Scientist: The target is bacterial holo-[acyl-carrier-protein] synthase: MIRTGTDIVEVNRVRKIIKSYGNKFLSKIFTKAEIVYCNSQRDPAVHFAGKFSAKESIKKALSKEFRISSLKFNKLSILNDDNGRPYLDTNLFPISNLDISISHTKTHAISVAILSNA

The starting minibinder is: QFDDELKKDIRENFGFKADDNIEDAIEKFFDFYDKYEEIASDEEFPYLIEYALESIAKFLRKNADKEEKEEVIFIFSIFLDRELLSLFKKYLYQ

Predicted structure:
């Protein structure tokens, strides 16, 4: 059985919120590792938007498997490998068979999460 | 229904001062949210959050412009279910 979640988010919406609410917003949504990674990028808001979108997609994909109302976004960590590919940190959130992908333009970030039974 | 200690804690510890800015109000709401998400039952938690939402919405009606209200709505959409977010918007724009 395959479960999916997808989400799209406007980059400028995320940029405005970061500008207005800074560390309070970032720390409620993102892990320290994610913040360090995003701030190392040319346009941090694009990458924050991508990771936020991925977390929404994960929440949607998991909605029938777990009681999703208690899922806190700063307890999900979307890391990047040496090629920049995003993946969910399974040490922080132990789940197998969950994969994600993120894509973006200058204006929008989109993601998909796929949960597959083994 | 509600624990008498919870009722007392809410009355004594949740509110907004004249010199609070919007960031202060958001922080106070999330501190309240995090505390009671941890200790309140699934039956109690929505009622506690509804009280807090009405209180912060009243503060924002007095102290926030249209853009600031929309920014708070976006932030709250991350943590609130659809019903609570709808209620917050109703309080905010009444």
């Amino acid at each position: 059985m395959i479960r999916t979640g997808t989400d799209i988010v406007e980059v400028n919406r995320v940029r405005k919120i970061i500008k207005s609410y800074g560390n309070k917003f970032l720390s409620k949504i993102f892990t320290k590792a994610e913040i360090v990674y995003c701030n190392s990028q040319r346009d941090p808001a694009v990458h924050f938007a991508g990771k936020f979108s991925a977390k929404e997609s994960i929440k949607k994909a998991l909605s029938k498997e777990f009681r999703i109302s208690s899922l806190k976004f700063n307890k999900l960590s979307i890391l990047n490998d040496d090629n920049g590919r995003p993946y969910l940190d399974t040490n922080l959130f132990p789940i197998s068979n969950l994969d994600i992908s993120i894509s973006h333009t200058k204006t929008h970030a989109i993601s998909v999460a796929i949960l597959s039974n083994a | 229904q509600f624990d008498d200690e919870l009722k007392k804690d809410i009355r004594e510890n949740f509110g907004f001062k004249a010199d609070d800015n919007i960031e202060d109000a958001i922080e106070k709401f999330f501190d309240f949210y995090d505390k009671y998400e941890e200790i309140a039952s699934d039956e109690e938690f929505p009622y506690l959050i509804e009280y807090a939402l009405e209180s912060i919405a009243k503060f924002l009606r007095k102290n926030a412009d249209k853009e600031e209200k929309e920014e708070v709505i976006f932030i709250f959409s991350i943590f609130l279910d659809r019903e609570l977010l709808s209620l917050f918007k109703k309080y905010l724009y009444q």

Colleague: All structures and effects on binding here are computed predictions, not laboratory measurements.

Scientist: What does the binder mutation D24E do to complex formation?

Colleague: It is predicted to leave it about the same. Asp24, on the binder's second helix, only grazes target Lys24, and the longer glutamate finds no lasting partner, so little is at stake. The starting design remains the parent.

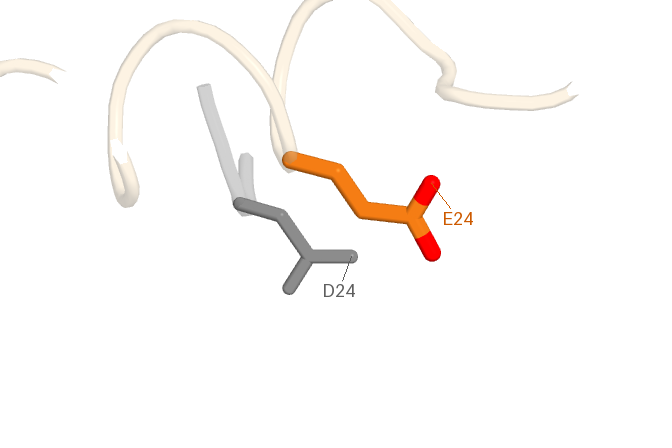
D24E, with the old side chain gray and the new one orange; target residues, blue in other close-ups, are too distant to draw. Only one of the repeated predictions is pictured each time, with dashes for its possible hydrogen bonds; a bond that most other predictions lack is treated as absent in the text.

Scientist: Do F45D, I78V and R82D together improve or worsen binding?

Colleague: They improve predicted binding, and all three enter the parent. Loop position 45 has no stable target contact either way. On the fourth helix, Val78 keeps isoleucine's packing against target Ile29 and Phe52 but loses Phe73. On the fifth, Asp82 brushes target Lys59, where arginine had no partner, and binder Phe30 gains contact with target Lys24. An acid near a lysine plausibly helps, but no single mutation can take the credit.

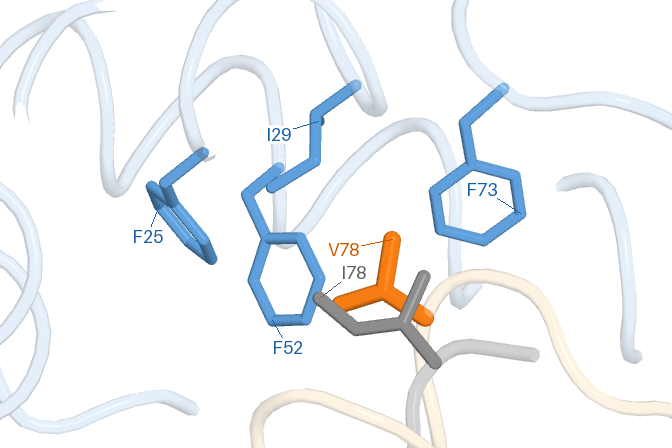
I78V beside target Phe25, Ile29, Phe52 and Phe73.

Scientist: What is the consequence of I75E for target engagement?

Colleague: Engagement is predicted to weaken. Ile75, on the fourth helix, rests against target Ile17, Tyr21 and Phe25, while the glutamate candidate cannot be placed reliably. Burying a charge in that hydrophobic patch is probably costly.

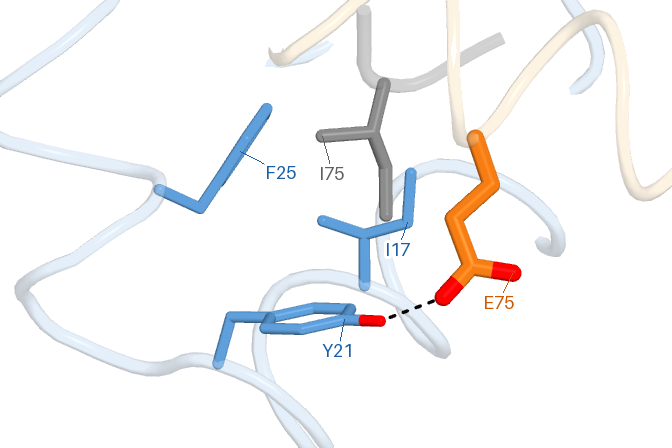
I75E with target Ile17, Tyr21 and Phe25.

Scientist: Good or bad for binding: E71M, F74I and D81E?

Colleague: Very bad, by prediction. In the parent's fourth helix, Phe74 lies against target Val9, Arg13, Ile17 and Phe52, and Glu71 skims target Lys16 and Ile17. Loop residue Asp81 just reaches target Ser69. The candidate has no dependable docking arrangement. Losing the broad aromatic ring is a plausible cause, though the mutations aren't separated.

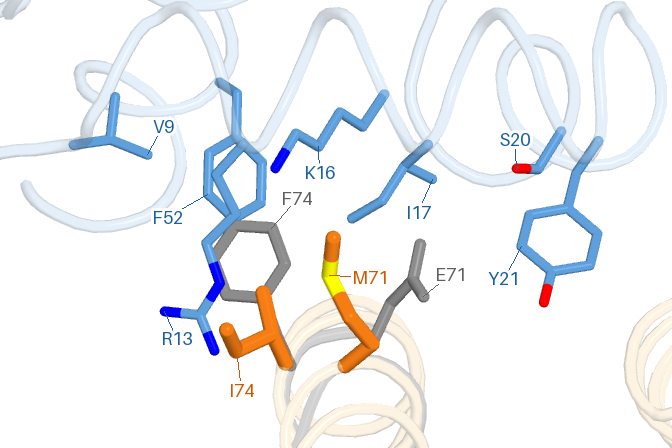
F74I and E71M laid onto the parent's pose, with target Val9, Arg13, Lys16, Ile17, Ser20, Tyr21 and Phe52.

Scientist: Is binding better after D34N, or not?

Colleague: No, it is predicted to be worse. Asp34, on the second helix, forms a salt bridge with target Lys28, and with asparagine the binder's placement becomes uncertain. The amide is similar in size but neutral, which suggests the charge matters.

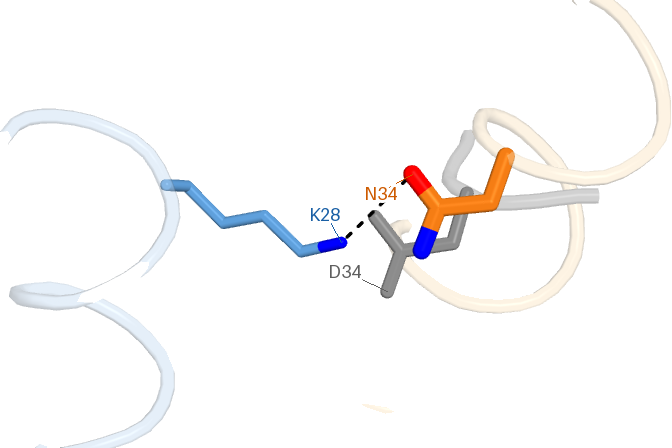
D34N beside target Lys28.

Scientist: What happens to affinity with E70S, V78E and D82N?

Colleague: Predicted affinity falls. The parent's Glu70 and Asp82 lightly touch target Arg13 and Lys59 respectively, while Val78 sits against target Ile29 and Phe52. No trustworthy pose emerges for the candidate. Putting a charge against those hydrophobic residues may be the problem, although removing two acids could contribute.

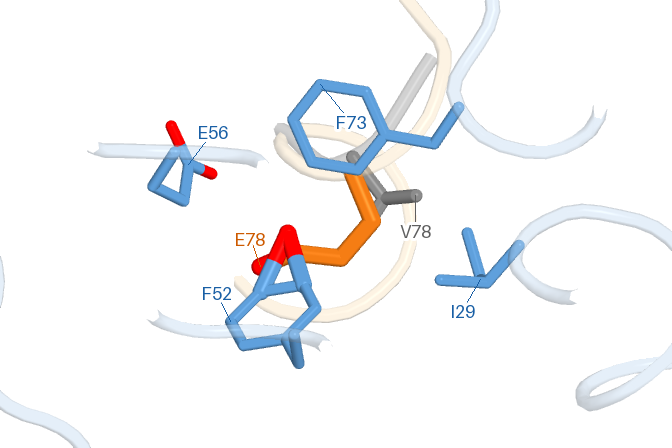
V78E with target Ile29, Phe52, Glu56 and Phe73.

Scientist: How do F30L, E71Q and F74D affect complex formation?

Colleague: It is predicted to be disfavoured. Phe30, on the second helix, covers target Lys24, Phe25 and Lys28, whereas leucine keeps only Lys28. Asp74 trades the ring's packing for a salt bridge with target Arg13, and Gln71 makes only glancing contacts. The binder shifts, rearranging its salt bridges to the target's lysines. The new charge pairs apparently don't repay the lost packing, but the blame can't be divided.

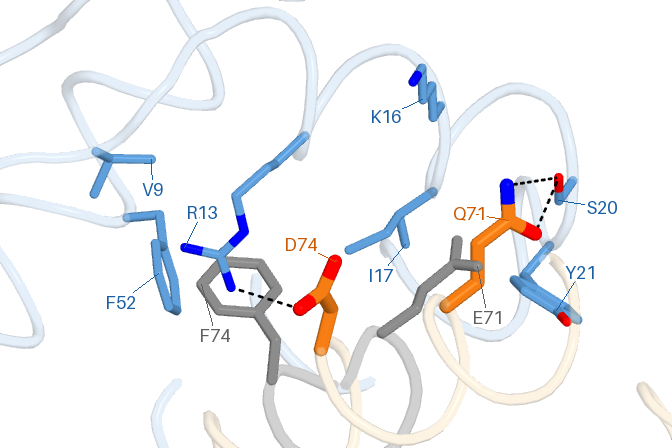
F74D and E71Q with target Val9, Arg13, Lys16, Ile17, Ser20, Tyr21 and Phe52.

Scientist: Can you tell me whether V78M improves or worsens binding?

Colleague: It greatly improves predicted binding, and this candidate becomes the parent. Met78 retains target Ile29 and Phe52 and adds Phe25. Its long, flexible, nonpolar side chain probably fills space that valine leaves empty. Elsewhere, binder Glu23 gains a hydrogen bond to target Ser20, and binder Phe74 loses contact with target Phe52.

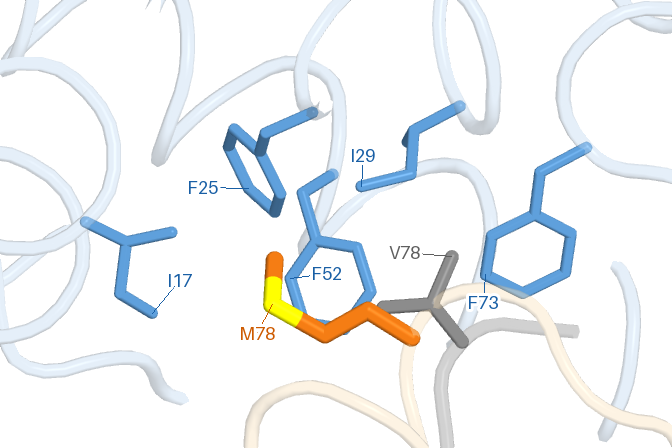
V78M among target Ile17, Phe25, Ile29, Phe52 and Phe73.

Scientist: What does D34A mean for engagement?

Colleague: Much weaker engagement is expected. The salt bridge to target Lys28 gives way to a faint touch from alanine. Together with the asparagine result, this points to a need for negative charge here.

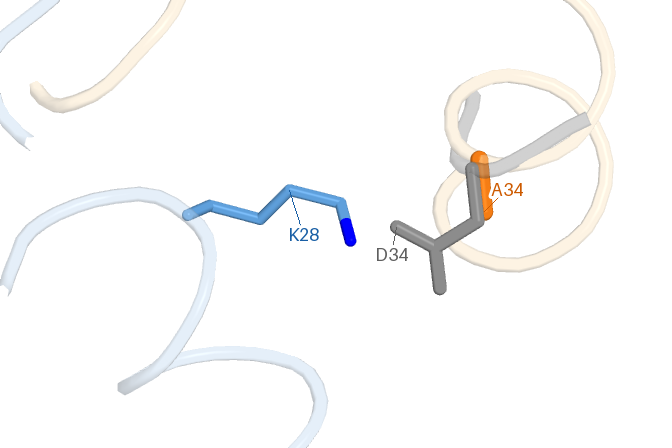
D34A beside target Lys28.

Scientist: Is F74Y good or bad for binding?

Colleague: Good, in the prediction, so Tyr74 joins the parent. It lies against target Arg13 and Ile17 just as phenylalanine does. Tyrosine keeps the ring and adds a hydroxyl, but the unchanged contacts don't explain the gain.

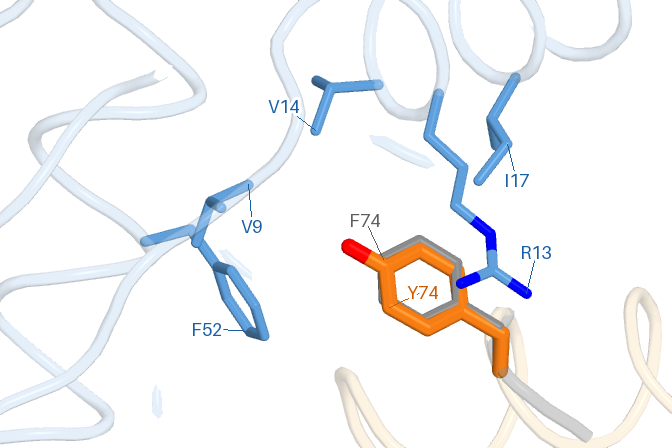
F74Y with target Val9, Arg13, Val14, Ile17 and Phe52.

Scientist: Is binding better after Y33S?

Colleague: No, modelled binding is worse. Tyr33, on the second helix, leans on target Lys28. Serine hydrogen-bonds to that lysine instead, and binder Glu37 loses its salt bridge with target Lys72. A small polar contact seems a poor substitute for the ring's packing.

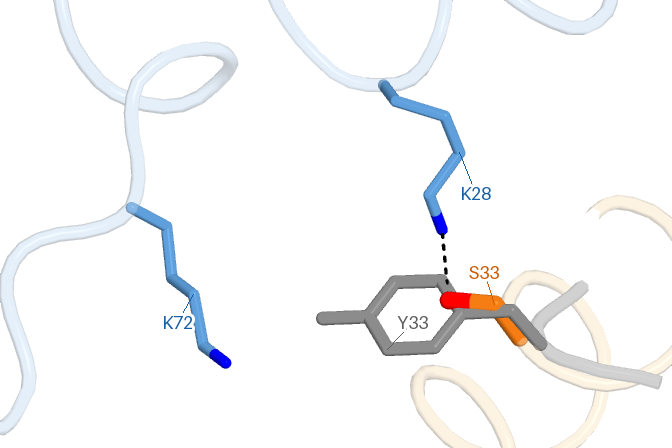
Y33S with target Lys28 and Lys72.

Scientist: What happens to affinity when D31F is introduced?

Colleague: Computed affinity falls sharply. Asp31, also on the second helix, makes a salt bridge with target Lys24, while phenylalanine finds no consistent contact. The binder apparently gives up a charge pair for a hydrophobic ring with no target surface to cover.

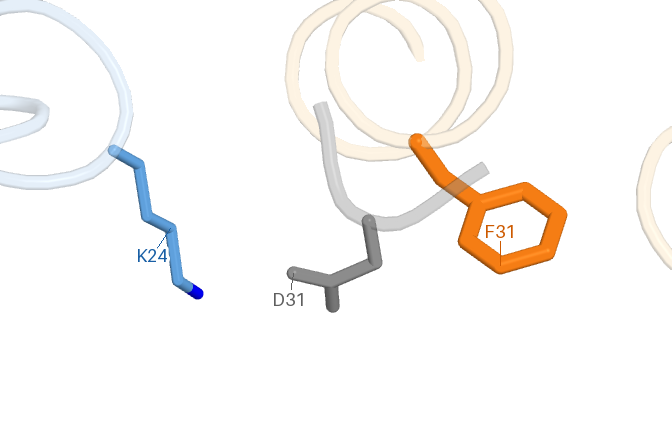
D31F beside target Lys24.

Scientist: What is the outcome of E70I for complex formation?

Colleague: It is predicted to be essentially unaffected, and the parent keeps Glu70. That fourth-helix glutamate only skims target Arg13, and isoleucine has no regular partner, so the position looks peripheral. A new backbone hydrogen bond between binder Phe30 and target Lys28 brings no evident benefit.

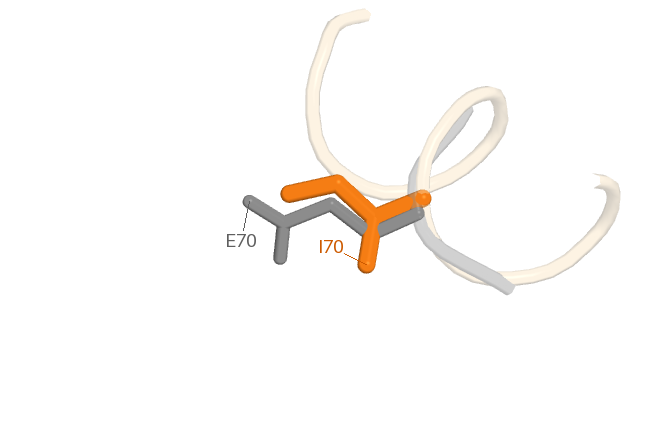
E70I, with no target residue near enough to draw.

Scientist: Does F30A improve or worsen binding?

Colleague: It worsens predicted binding considerably. Phe30 spans target Tyr21, Lys24, Phe25 and Lys28, but alanine reaches only Lys28. Binder Tyr33 also loses target Lys28, and Met78 loses target Phe25. Binder Ile75 and Met78 pick up other hydrophobic contacts, apparently too little to replace the ring.

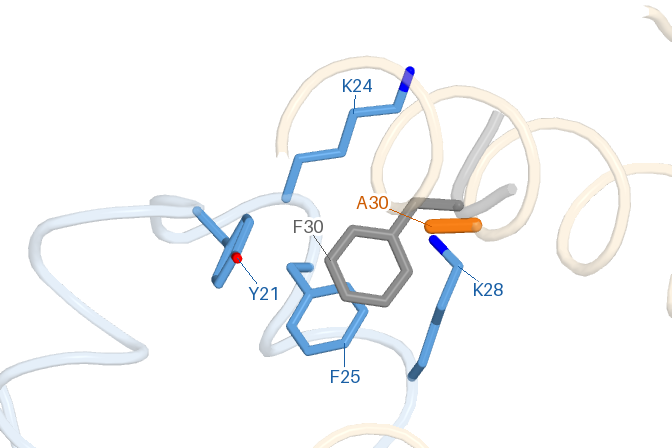
F30A with target Tyr21, Lys24, Phe25 and Lys28.

Scientist: What consequence does M78V have for engagement?

Colleague: Far weaker engagement is predicted. Valine holds target Ile29 and Phe52 but gives up Phe25, and binder Phe79 loses target Lys28. Added packing by binder Ile75 and Asp81 doesn't compensate. This reversal supports the idea that methionine's reach matters.

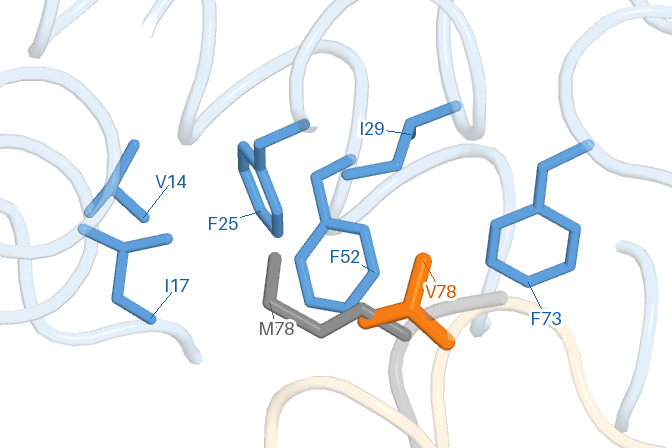
M78V among target Val14, Ile17, Phe25, Ile29, Phe52 and Phe73.

Scientist: Good or bad for binding: F79Y?

Colleague: Very bad, as modelled. Phe79, on the fourth helix, rests against target Lys28. Tyrosine keeps that contact and adds target Ile29, while binder Asp81 settles against target Ser69, so the contacts don't account for the loss. Perhaps the hydroxyl is partly buried without a hydrogen-bond partner.

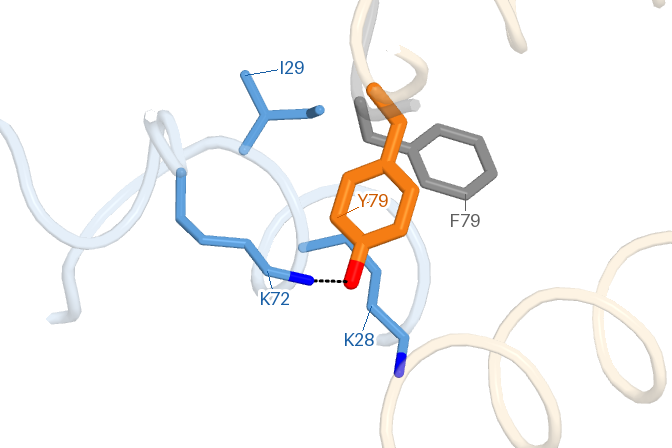
F79Y with target Lys28, Ile29 and Lys72.

Scientist: Is binding better after Q1S, Y33S and K90E, or not?

Colleague: No, it is predicted to be worse. Binder positions 1, at the amino terminus, and 90, on the fifth helix, have no persistent target contacts before or after. Ser33 again replaces packing against target Lys28 with a hydrogen bond. Binder Glu37 gains a salt bridge to that lysine, and Asp81 meets target Ser69. Since Y33S is unfavourable alone, it is the likeliest cause.

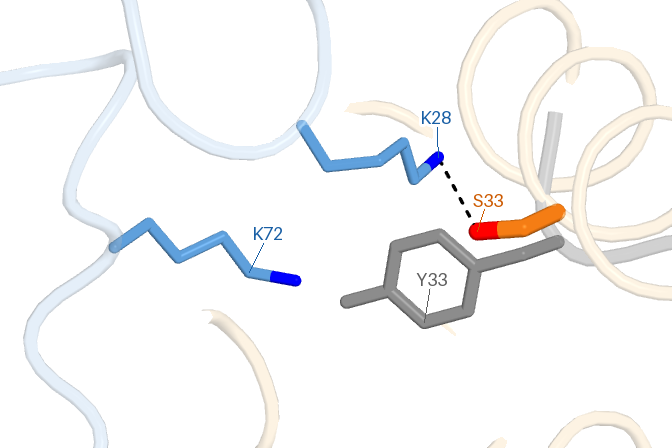
Y33S in this candidate, with target Lys28 and Lys72.

Scientist: Which design is best overall?

Colleague: The parent carrying F45D, F74Y, I78M and R82D, which is predicted to bind far better than the start. Its sequence is: QFDDELKKDIRENFGFKADDNIEDAIEKFFDFYDKYEEIASDEEDPYLIEYALESIAKFLRKNADKEEKEEVIYIFSMFLDDELLSLFKKYLYQ

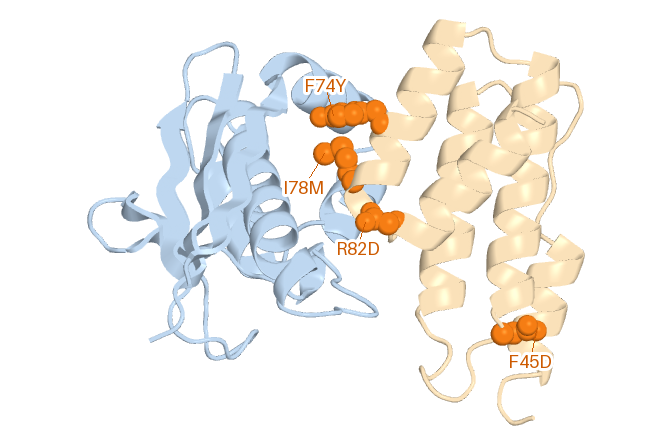
The final complex, with the target pale blue, the binder pale orange and side chains that differ from the start as orange spheres.

Scientist: What does this target want from a binder?

Colleague: The predictions favour a hydrophobic centre bordered by acids, carried mainly by the binder's second and fourth helices. The centre wants a long nonpolar Met78 against target Phe25, Ile29 and Phe52, and a hydrophobic Ile75 against target Ile17. It also wants rings on the binder: Phe30 across target Tyr21, Lys24, Phe25 and Lys28, Tyr74 against target Arg13 and Ile17, and Tyr33 and Phe79 against target Lys28.

Around that, binder Asp31 and Asp34 pair with target Lys24 and Lys28, and replacing either weakens predicted binding. Binder Glu37, Glu71 and Asp82 pair with target Lys72, Arg13 and Lys59 respectively, though their individual worth is unresolved.

The predictions argue against putting charges into the hydrophobic centre, shrinking the side chains at binder positions 30, 33 or 78, removing the acids at 31 or 34, and adding a hydroxyl at 79, even though the same addition is favoured at 74.